User: The target is a bacterial acylphosphatase.

Target sequence: MKIRAHIFVEGFVQRVGFRWWCLREAEKTGITGWVRNLLDGRAEAVFEGSKDKLEEMLEKCREGSWAAKPTHIDSIWEQPTGEFDSFKILPSE

Starting binder: SREEIRRLRRQIAAKHREVARLLSQIMRLGGQLQRLERLIAEAVGRDPAGARRYERQRREVLRQLAAVLPVFQEKDAEFQRLLQALAEAKRRA

A model of the two together, with the target as the first chain:
Amino acid sequence: MKIRAHIFVEGFVQRVGFRWWCLREAEKTGITGWVRNLLDGRAEAVFEGSKDKLEEMLEKCREGSWAAKPTHIDSIWEQPTGEFDSFKILPSE
Amino acid sequence: SREEIRRLRRQIAAKHREVARLLSQIMRLGGQLQRLERLIAEAVGRDPAGARRYERQRREVLRQLAAVLPVFQEKDAEFQRLLQALAEAKRRA
């Protein structure tokens, strides 16, 4: 069963490899969608994939890393569309 | 033009590889840092000389991270500019 999450990530998440980490993890797990930085300091992403892989991805996003320190994540659950064939980093907005 | 889009895609692919290598280096150093922090915590009070050796290693890892992180940030910014340029070129096409 596929699910889709649209998330906004607050915290120290820009310029510390968060977007690139998302890309690496999505490539490993088959999650499609995109990630980008927002001008207000947040990161924004859409993940589409199997329920178990997407839930694992979101948990890892909440944990962060030695460099990336998320403080809050807003999650909006959406209907999967199948529109993505890969995972991409998008231009910052 | 189509030529501009193809050139930008090649530049993006090359920059992607460069940033990915830097991310891998940063992730390795981050993992080393976390391991050393655990080893120091275990050695304090039990093996003071060992703890001092781990502390020296930790400082070296921090120096390496301080050197590589700005380079990663510069190349990531270059990657972002290429993504923006591609988006603009595609809008004109």

All structures and binding effects here are computed predictions, not measurements.

In the binder's first helix, L23 rests against target W20. Is the predicted result of L23→F a gain, a loss or no change?

Reply: A gain. F23 keeps target W20 and adds G17, W21 and R24, although binder M27 leaves R24 and binder Q80 leaves P91. The broad ring probably fills this tryptophan-lined surface better than leucine. This becomes the working design.

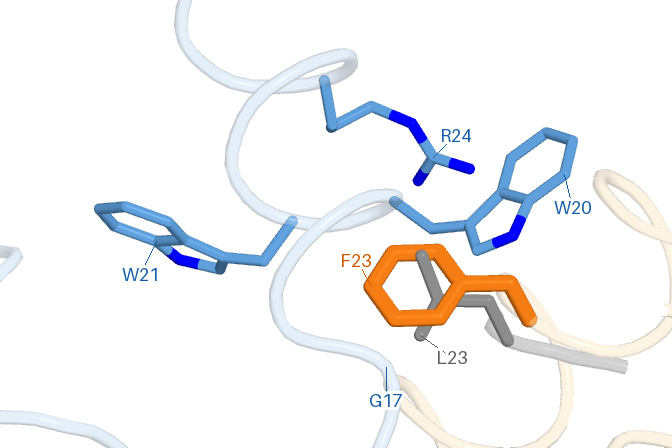
Binder L23→F beside target G17, W20, W21 and R24, with the old side chain gray, the new one orange and target residues blue. These views use one predicted model apiece and draw its polar contacts as dashes; the text follows the consensus of the predictions, so the two can differ.

User: Binder L65, in the second helix, lies against target W66. Does L65→E cost any predicted binding?

Reply: Yes, a great deal. The design has no reliable pose, so its contacts are uncertain. A carboxylate is probably a poor substitute for a hydrophobic partner to this tryptophan. L65 stays.

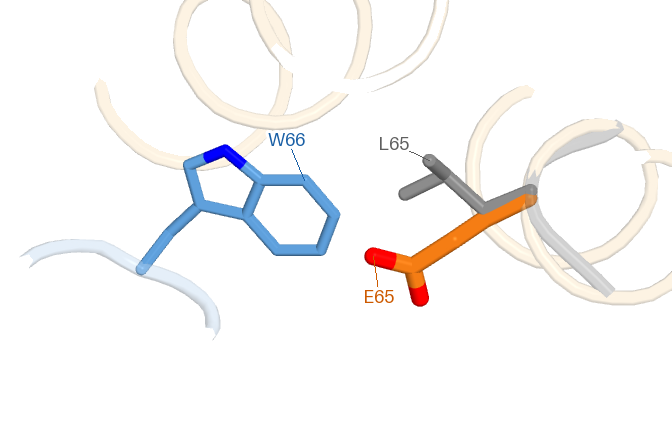
Binder L65→E near target W66, with the variant laid onto the earlier design's pose.

User: In the second helix, binder D76 forms a salt bridge with target R19 and a hydrogen bond with W20. Which way does D76→S shift predicted affinity?

Reply: Downward. Serine loses both bonds and only grazes target W20, apparently lacking the charge and reach these partners need. D76 stays.

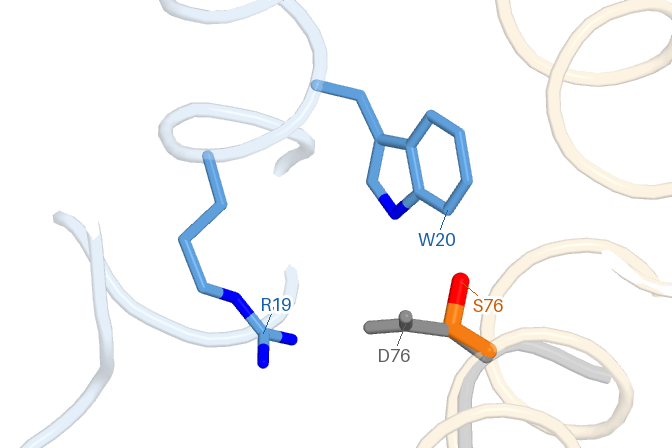
Binder D76→S beside target R19 and W20.

User: Further along, binder Q84 touches target P91. What is Q84→N expected to do to binding?

Reply: Nothing notable. The shorter asparagine only brushes target P91 and S92. Binder Q80 settles against both and trades a hydrogen bond to the S92 backbone for one to R19, which may compensate. The working design keeps Q84.

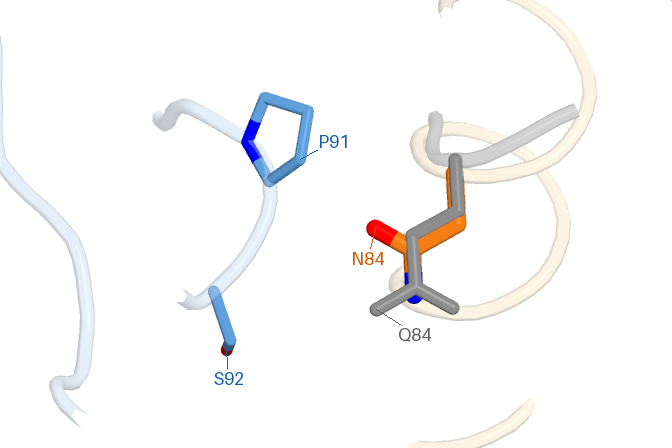
Binder Q84→N beside target P91 and S92.

User: Binder H16, in the first helix, contacts target W20. Is H16→I predicted to be beneficial, detrimental or neutral?

Reply: Neutral. Isoleucine meets the same tryptophan, suggesting that this contact doesn't depend on histidine's polar ring. H16 stays.

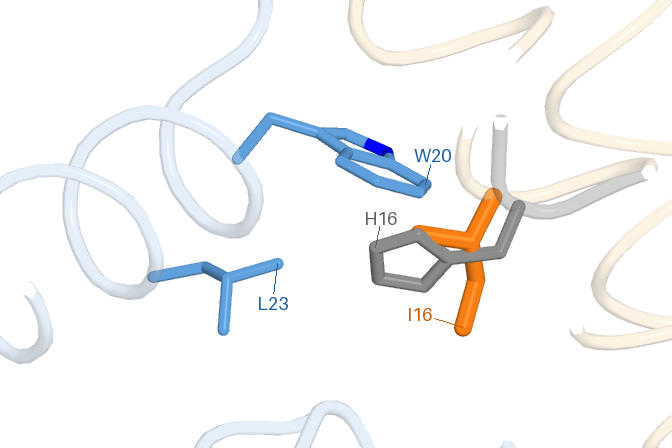
Binder H16→I beside target W20 and L23.

User: Binder F23 sits against target G17, W20, W21 and R24. Do the predictions show a gain, a loss or no change from F23→W?

Reply: A loss. Tryptophan keeps target G17, W20 and W21 but exchanges R24 for V16. The larger ring may fit this spot less snugly, so F23 stays.

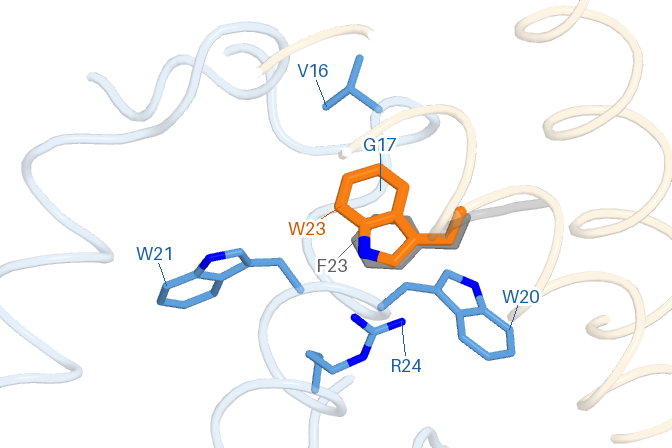
Binder F23→W among target V16, G17, W20, W21 and R24.

User: In the second helix, binder L83 nestles against target I89 and P91. Is the replacement L83→I expected to cost us binding?

Reply: No, predicted binding holds. Isoleucine keeps both contacts and adds target L90, while binder Q80 gains R19 and P91 but loses its bond to the S92 backbone. Either aliphatic shape seems to suit this nonpolar patch. L83 stays.

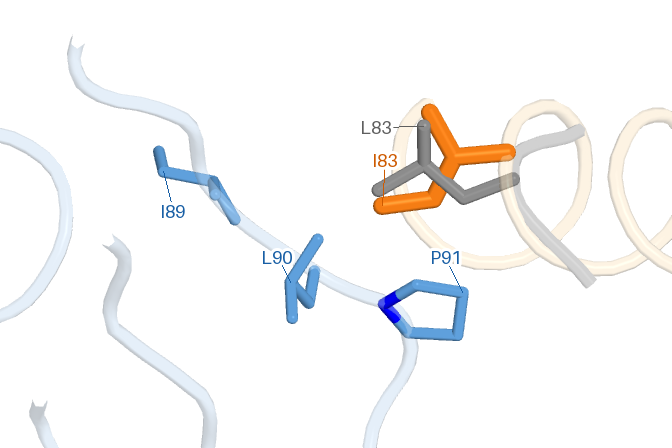
Binder L83→I beside target I89, L90 and P91.

User: Take that same leucine, against target I89 and P91. Predict the direction in which L83→R shifts affinity.

Reply: Downward; affinity likely drops sharply. Arginine hydrogen-bonds to the target's I89 backbone, but the hydrophobic packing goes, as does binder Q80's bond to the S92 backbone. A polar bond evidently can't replace nonpolar cover here. We keep L83.

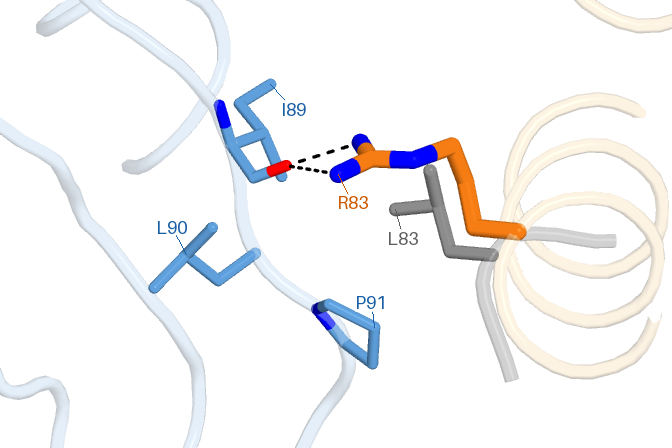
Binder L83→R beside target I89, L90 and P91.

User: Binder A20, in the first helix, only skims target W20 and R24. What does A20→Y do to predicted binding?

Reply: It holds steady. Tyrosine lies against both target residues, and the contacts don't explain why that brings no benefit. A20 stays.

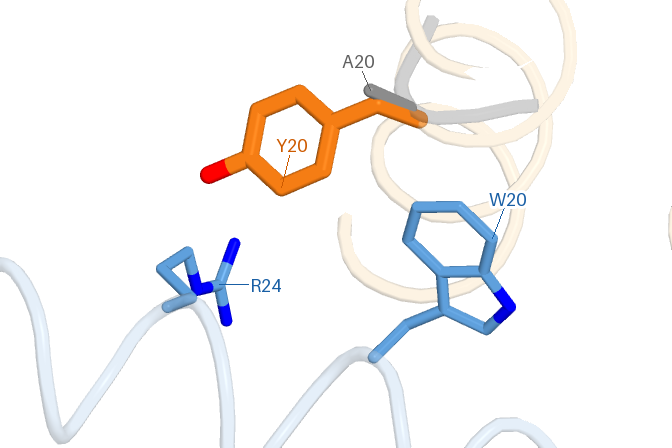
Binder A20→Y beside target W20 and R24.

User: In the same helix, binder I26 touches target W66. Which label fits the prediction for I26→Y: beneficial, detrimental or neutral?

Reply: Beneficial. Tyrosine keeps target W66 and extends to V16 and A67, while binder M27 gains W66 and binder Q80 gains P91. The longer aromatic side chain probably helps by spanning the target loops that carry V16 and W66. Y26 joins F23 in the working design.

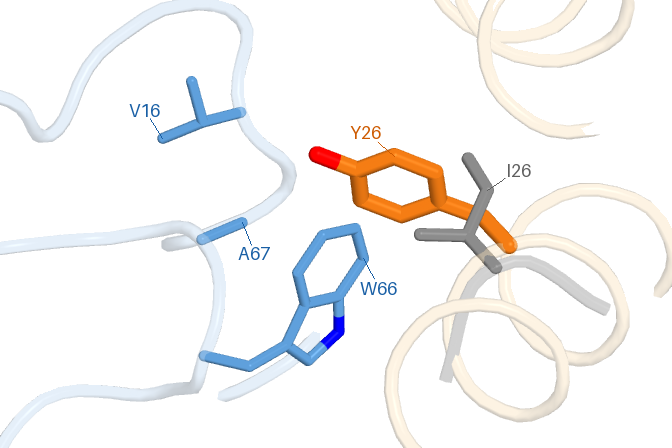
Binder I26→Y beside target V16, W66 and A67.

User: One turn along, binder G30 hardly reaches target W66. Should we expect a gain, a loss or no change from G30→P?

Reply: A loss. Proline and binder L33 now contact target W66, but binder Y26 and M27 lose it. Y26 also leaves target A67 and hydrogen-bonds to the V16 backbone. Proline lacks the backbone NH a helix relies on and may distort this stretch. G30 stays.

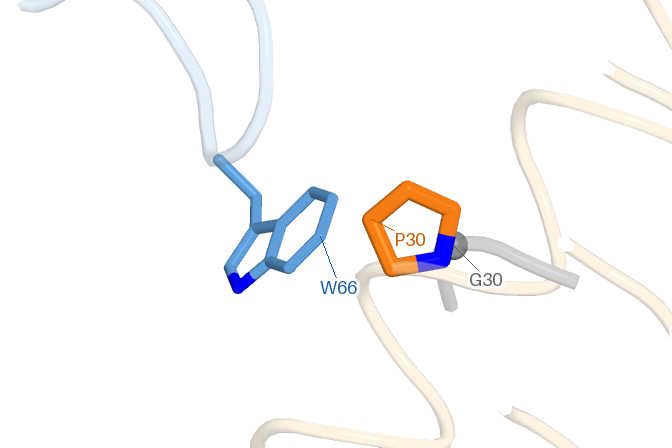
Binder G30→P beside target W66.

User: Binder F79, in the second helix, lies against target W20 and I89. Does F79→Y carry a predicted cost?

Reply: No cost. Tyrosine keeps both contacts, so the ring probably does the work and the hydroxyl adds little. F79 stays.

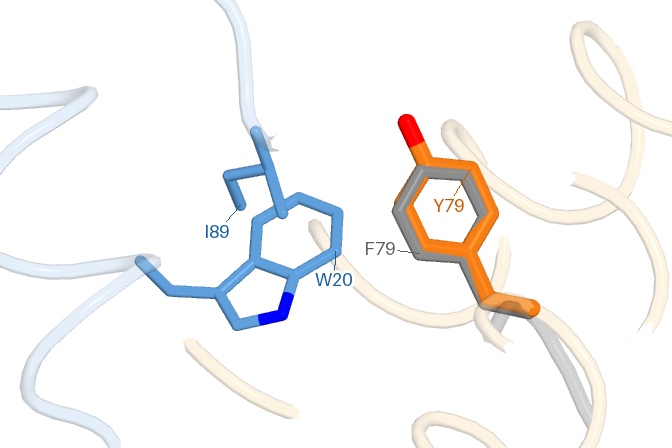
Binder F79→Y beside target W20 and I89.

User: In that helix, binder F72 covers target G17 and W20. Where does F72→R send predicted affinity?

Reply: Steeply downward. Arginine gives up both contacts for a hydrogen bond to the target's R15 backbone. Binder A20 and Q80 also lose hydrogen bonds to target R24 and L90, respectively. A flat ring probably suits the exposed glycine, while positive charge sits poorly near the target's arginines. F72 stays.

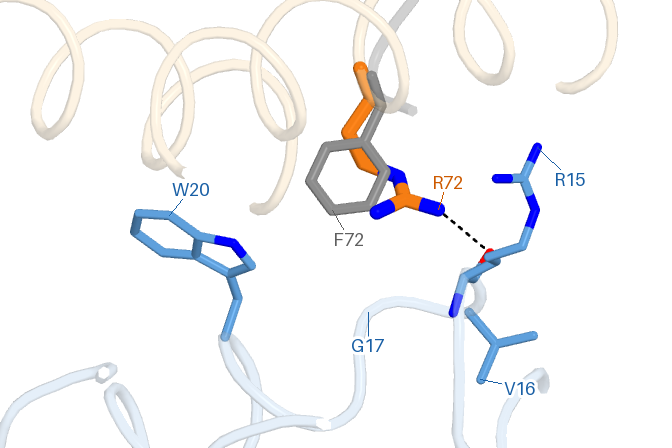
Binder F72→R among target R15, V16, G17 and W20.

User: In the working design, binder A20 hydrogen-bonds through its backbone to target R24. What does A20→R do to binding in the model?

Reply: Nothing notable. Arginine forms a salt bridge with target E27 in place of that bond, perhaps an even trade. As with tyrosine, a bigger side chain brings no predicted advantage, so A20 stays.

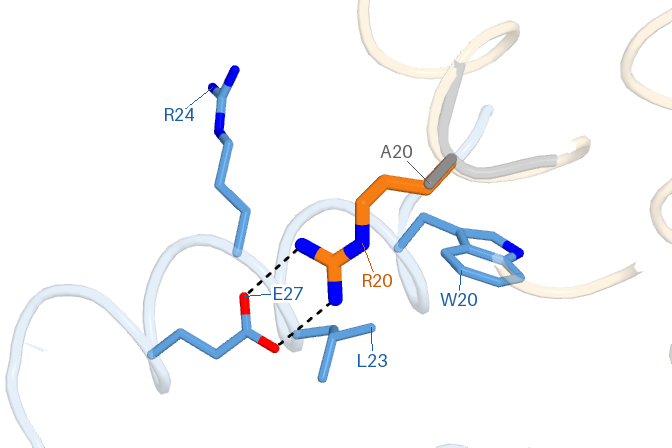
Binder A20→R near target W20, L23, R24 and E27.

User: Binder F23 still contacts target G17, W20, W21 and R24. Is the expected effect of F23→A beneficial, detrimental or neutral?

Reply: Detrimental. Alanine reaches only target W20. Binder M27 shifts from target W66 to W21, and binder A20 loses its bond to R24. A methyl group probably leaves too much of the ring's space empty. We keep F23.

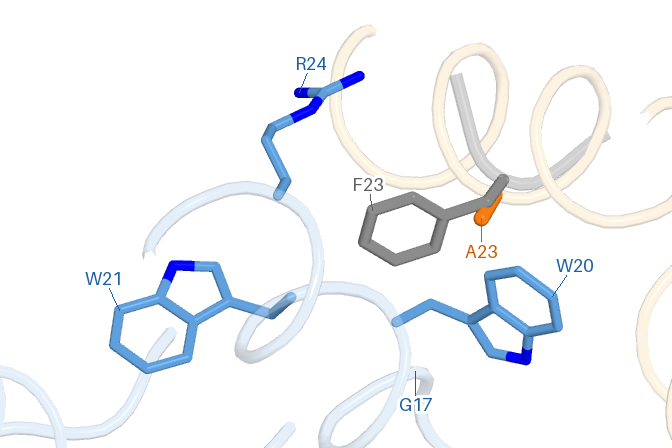
Binder F23→A beside target G17, W20, W21 and R24.

User: Binder H16 rests on target W20. Gain, loss or no change in predicted binding from H16→F?

Reply: No change. Phenylalanine keeps target W20 and adds target L23, and binder Y26 gains a hydrogen bond to the V16 backbone. Histidine, isoleucine and phenylalanine all seem to cover this spot adequately. H16 stays.

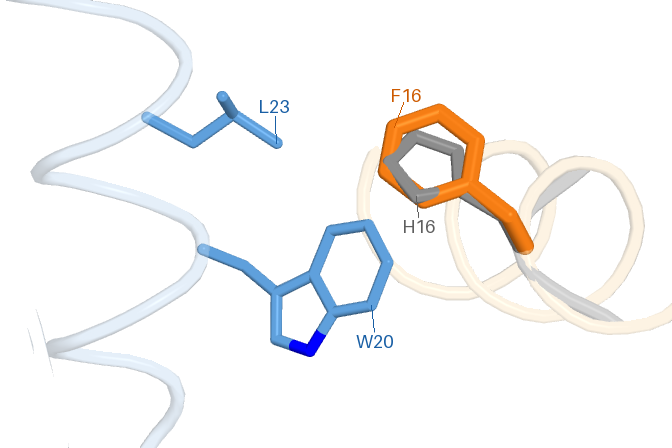
Binder H16→F beside target W20 and L23.

User: Consider binder F23 again, with its ring against target G17, W20, W21 and R24. Does F23→E cost us binding in the predictions?

Reply: Yes, heavily. Glutamate touches target W20 and forms a salt bridge with R24, but G17 and W21 are lost, and binder A20 and S24 no longer hydrogen-bond to R24. The charge pair apparently can't make up for those bonds and the missing ring. F23 stays.

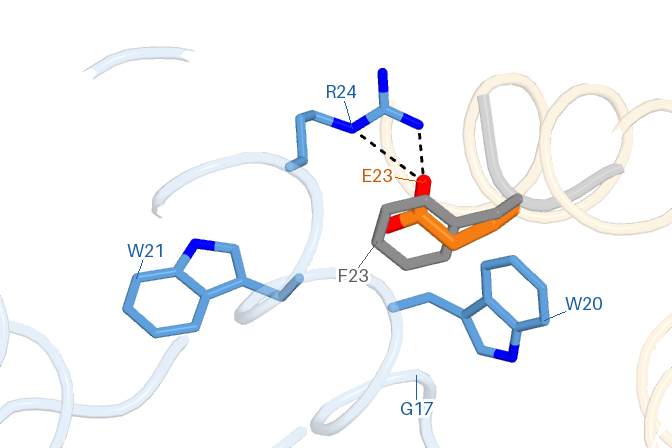
Binder F23→E beside target G17, W20, W21 and R24.

User: F23→L would put the starting leucine back where the ring meets target G17, W20, W21 and R24, now with binder Y26 present. Which way should affinity move?

Reply: Downward, by prediction. Leucine holds target W20 and R24 but misses G17 and W21. Binder M27 loses target W66, and binder Q80 loses its bond to the L90 backbone. Phenylalanine's fit appears to matter in this background too, so it stays.

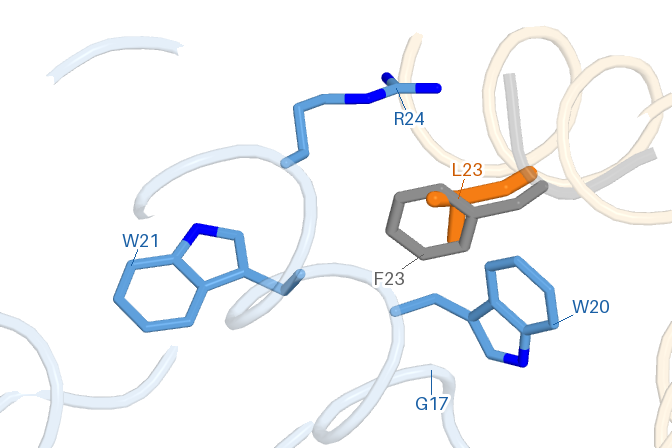
Binder F23→L beside target G17, W20, W21 and R24.

User: Which design is best overall?

Reply: The working design with L23→F and I26→Y, which is predicted to bind far better than the starting binder and has a confidently modelled interface.

Final binder: SREEIRRLRRQIAAKHREVARLFSQYMRLGGQLQRLERLIAEAVGRDPAGARRYERQRREVLRQLAAVLPVFQEKDAEFQRLLQALAEAKRRA

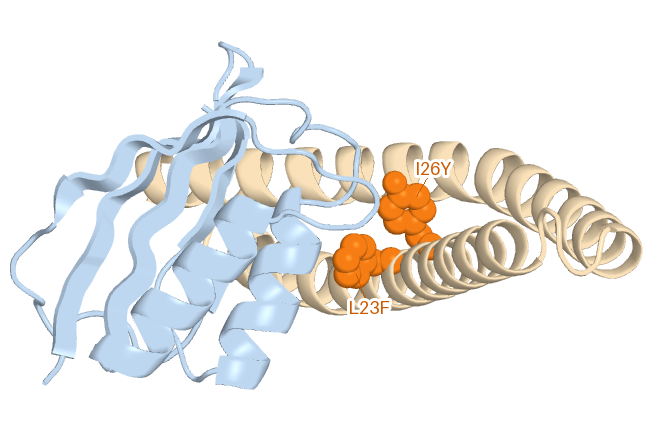
The final complex, with the target pale blue, the binder pale orange and the side chains that differ from the start as orange spheres.

User: What does this target want from a binder?

Reply: The predictions favor aromatic and aliphatic cover around target W20 and W66. Binder position 23 does best with phenylalanine, which spans target G17, W20, W21 and R24; the smaller, larger and acidic alternatives tried all fare worse. They also favor tyrosine at binder 26 across target V16, W66 and A67, leucine at 65 against W66, phenylalanine at 72 over G17 and W20, and leucine or isoleucine at 83 against I89 and P91.

Among polar contacts, they favor aspartate at binder 76, bonded to target R19 and W20. Binder S24, Q73 and Q80 also form modelled hydrogen bonds, but their importance is untested. Binder 79 accepts phenylalanine or tyrosine, and positions 16, 20 and 84 tolerate the replacements tried without gaining from them.

The predictions argue against proline at binder 30 and most strongly against the charged residues tried at 23, 65, 72 and 83, even where they offer a new salt bridge or hydrogen bond.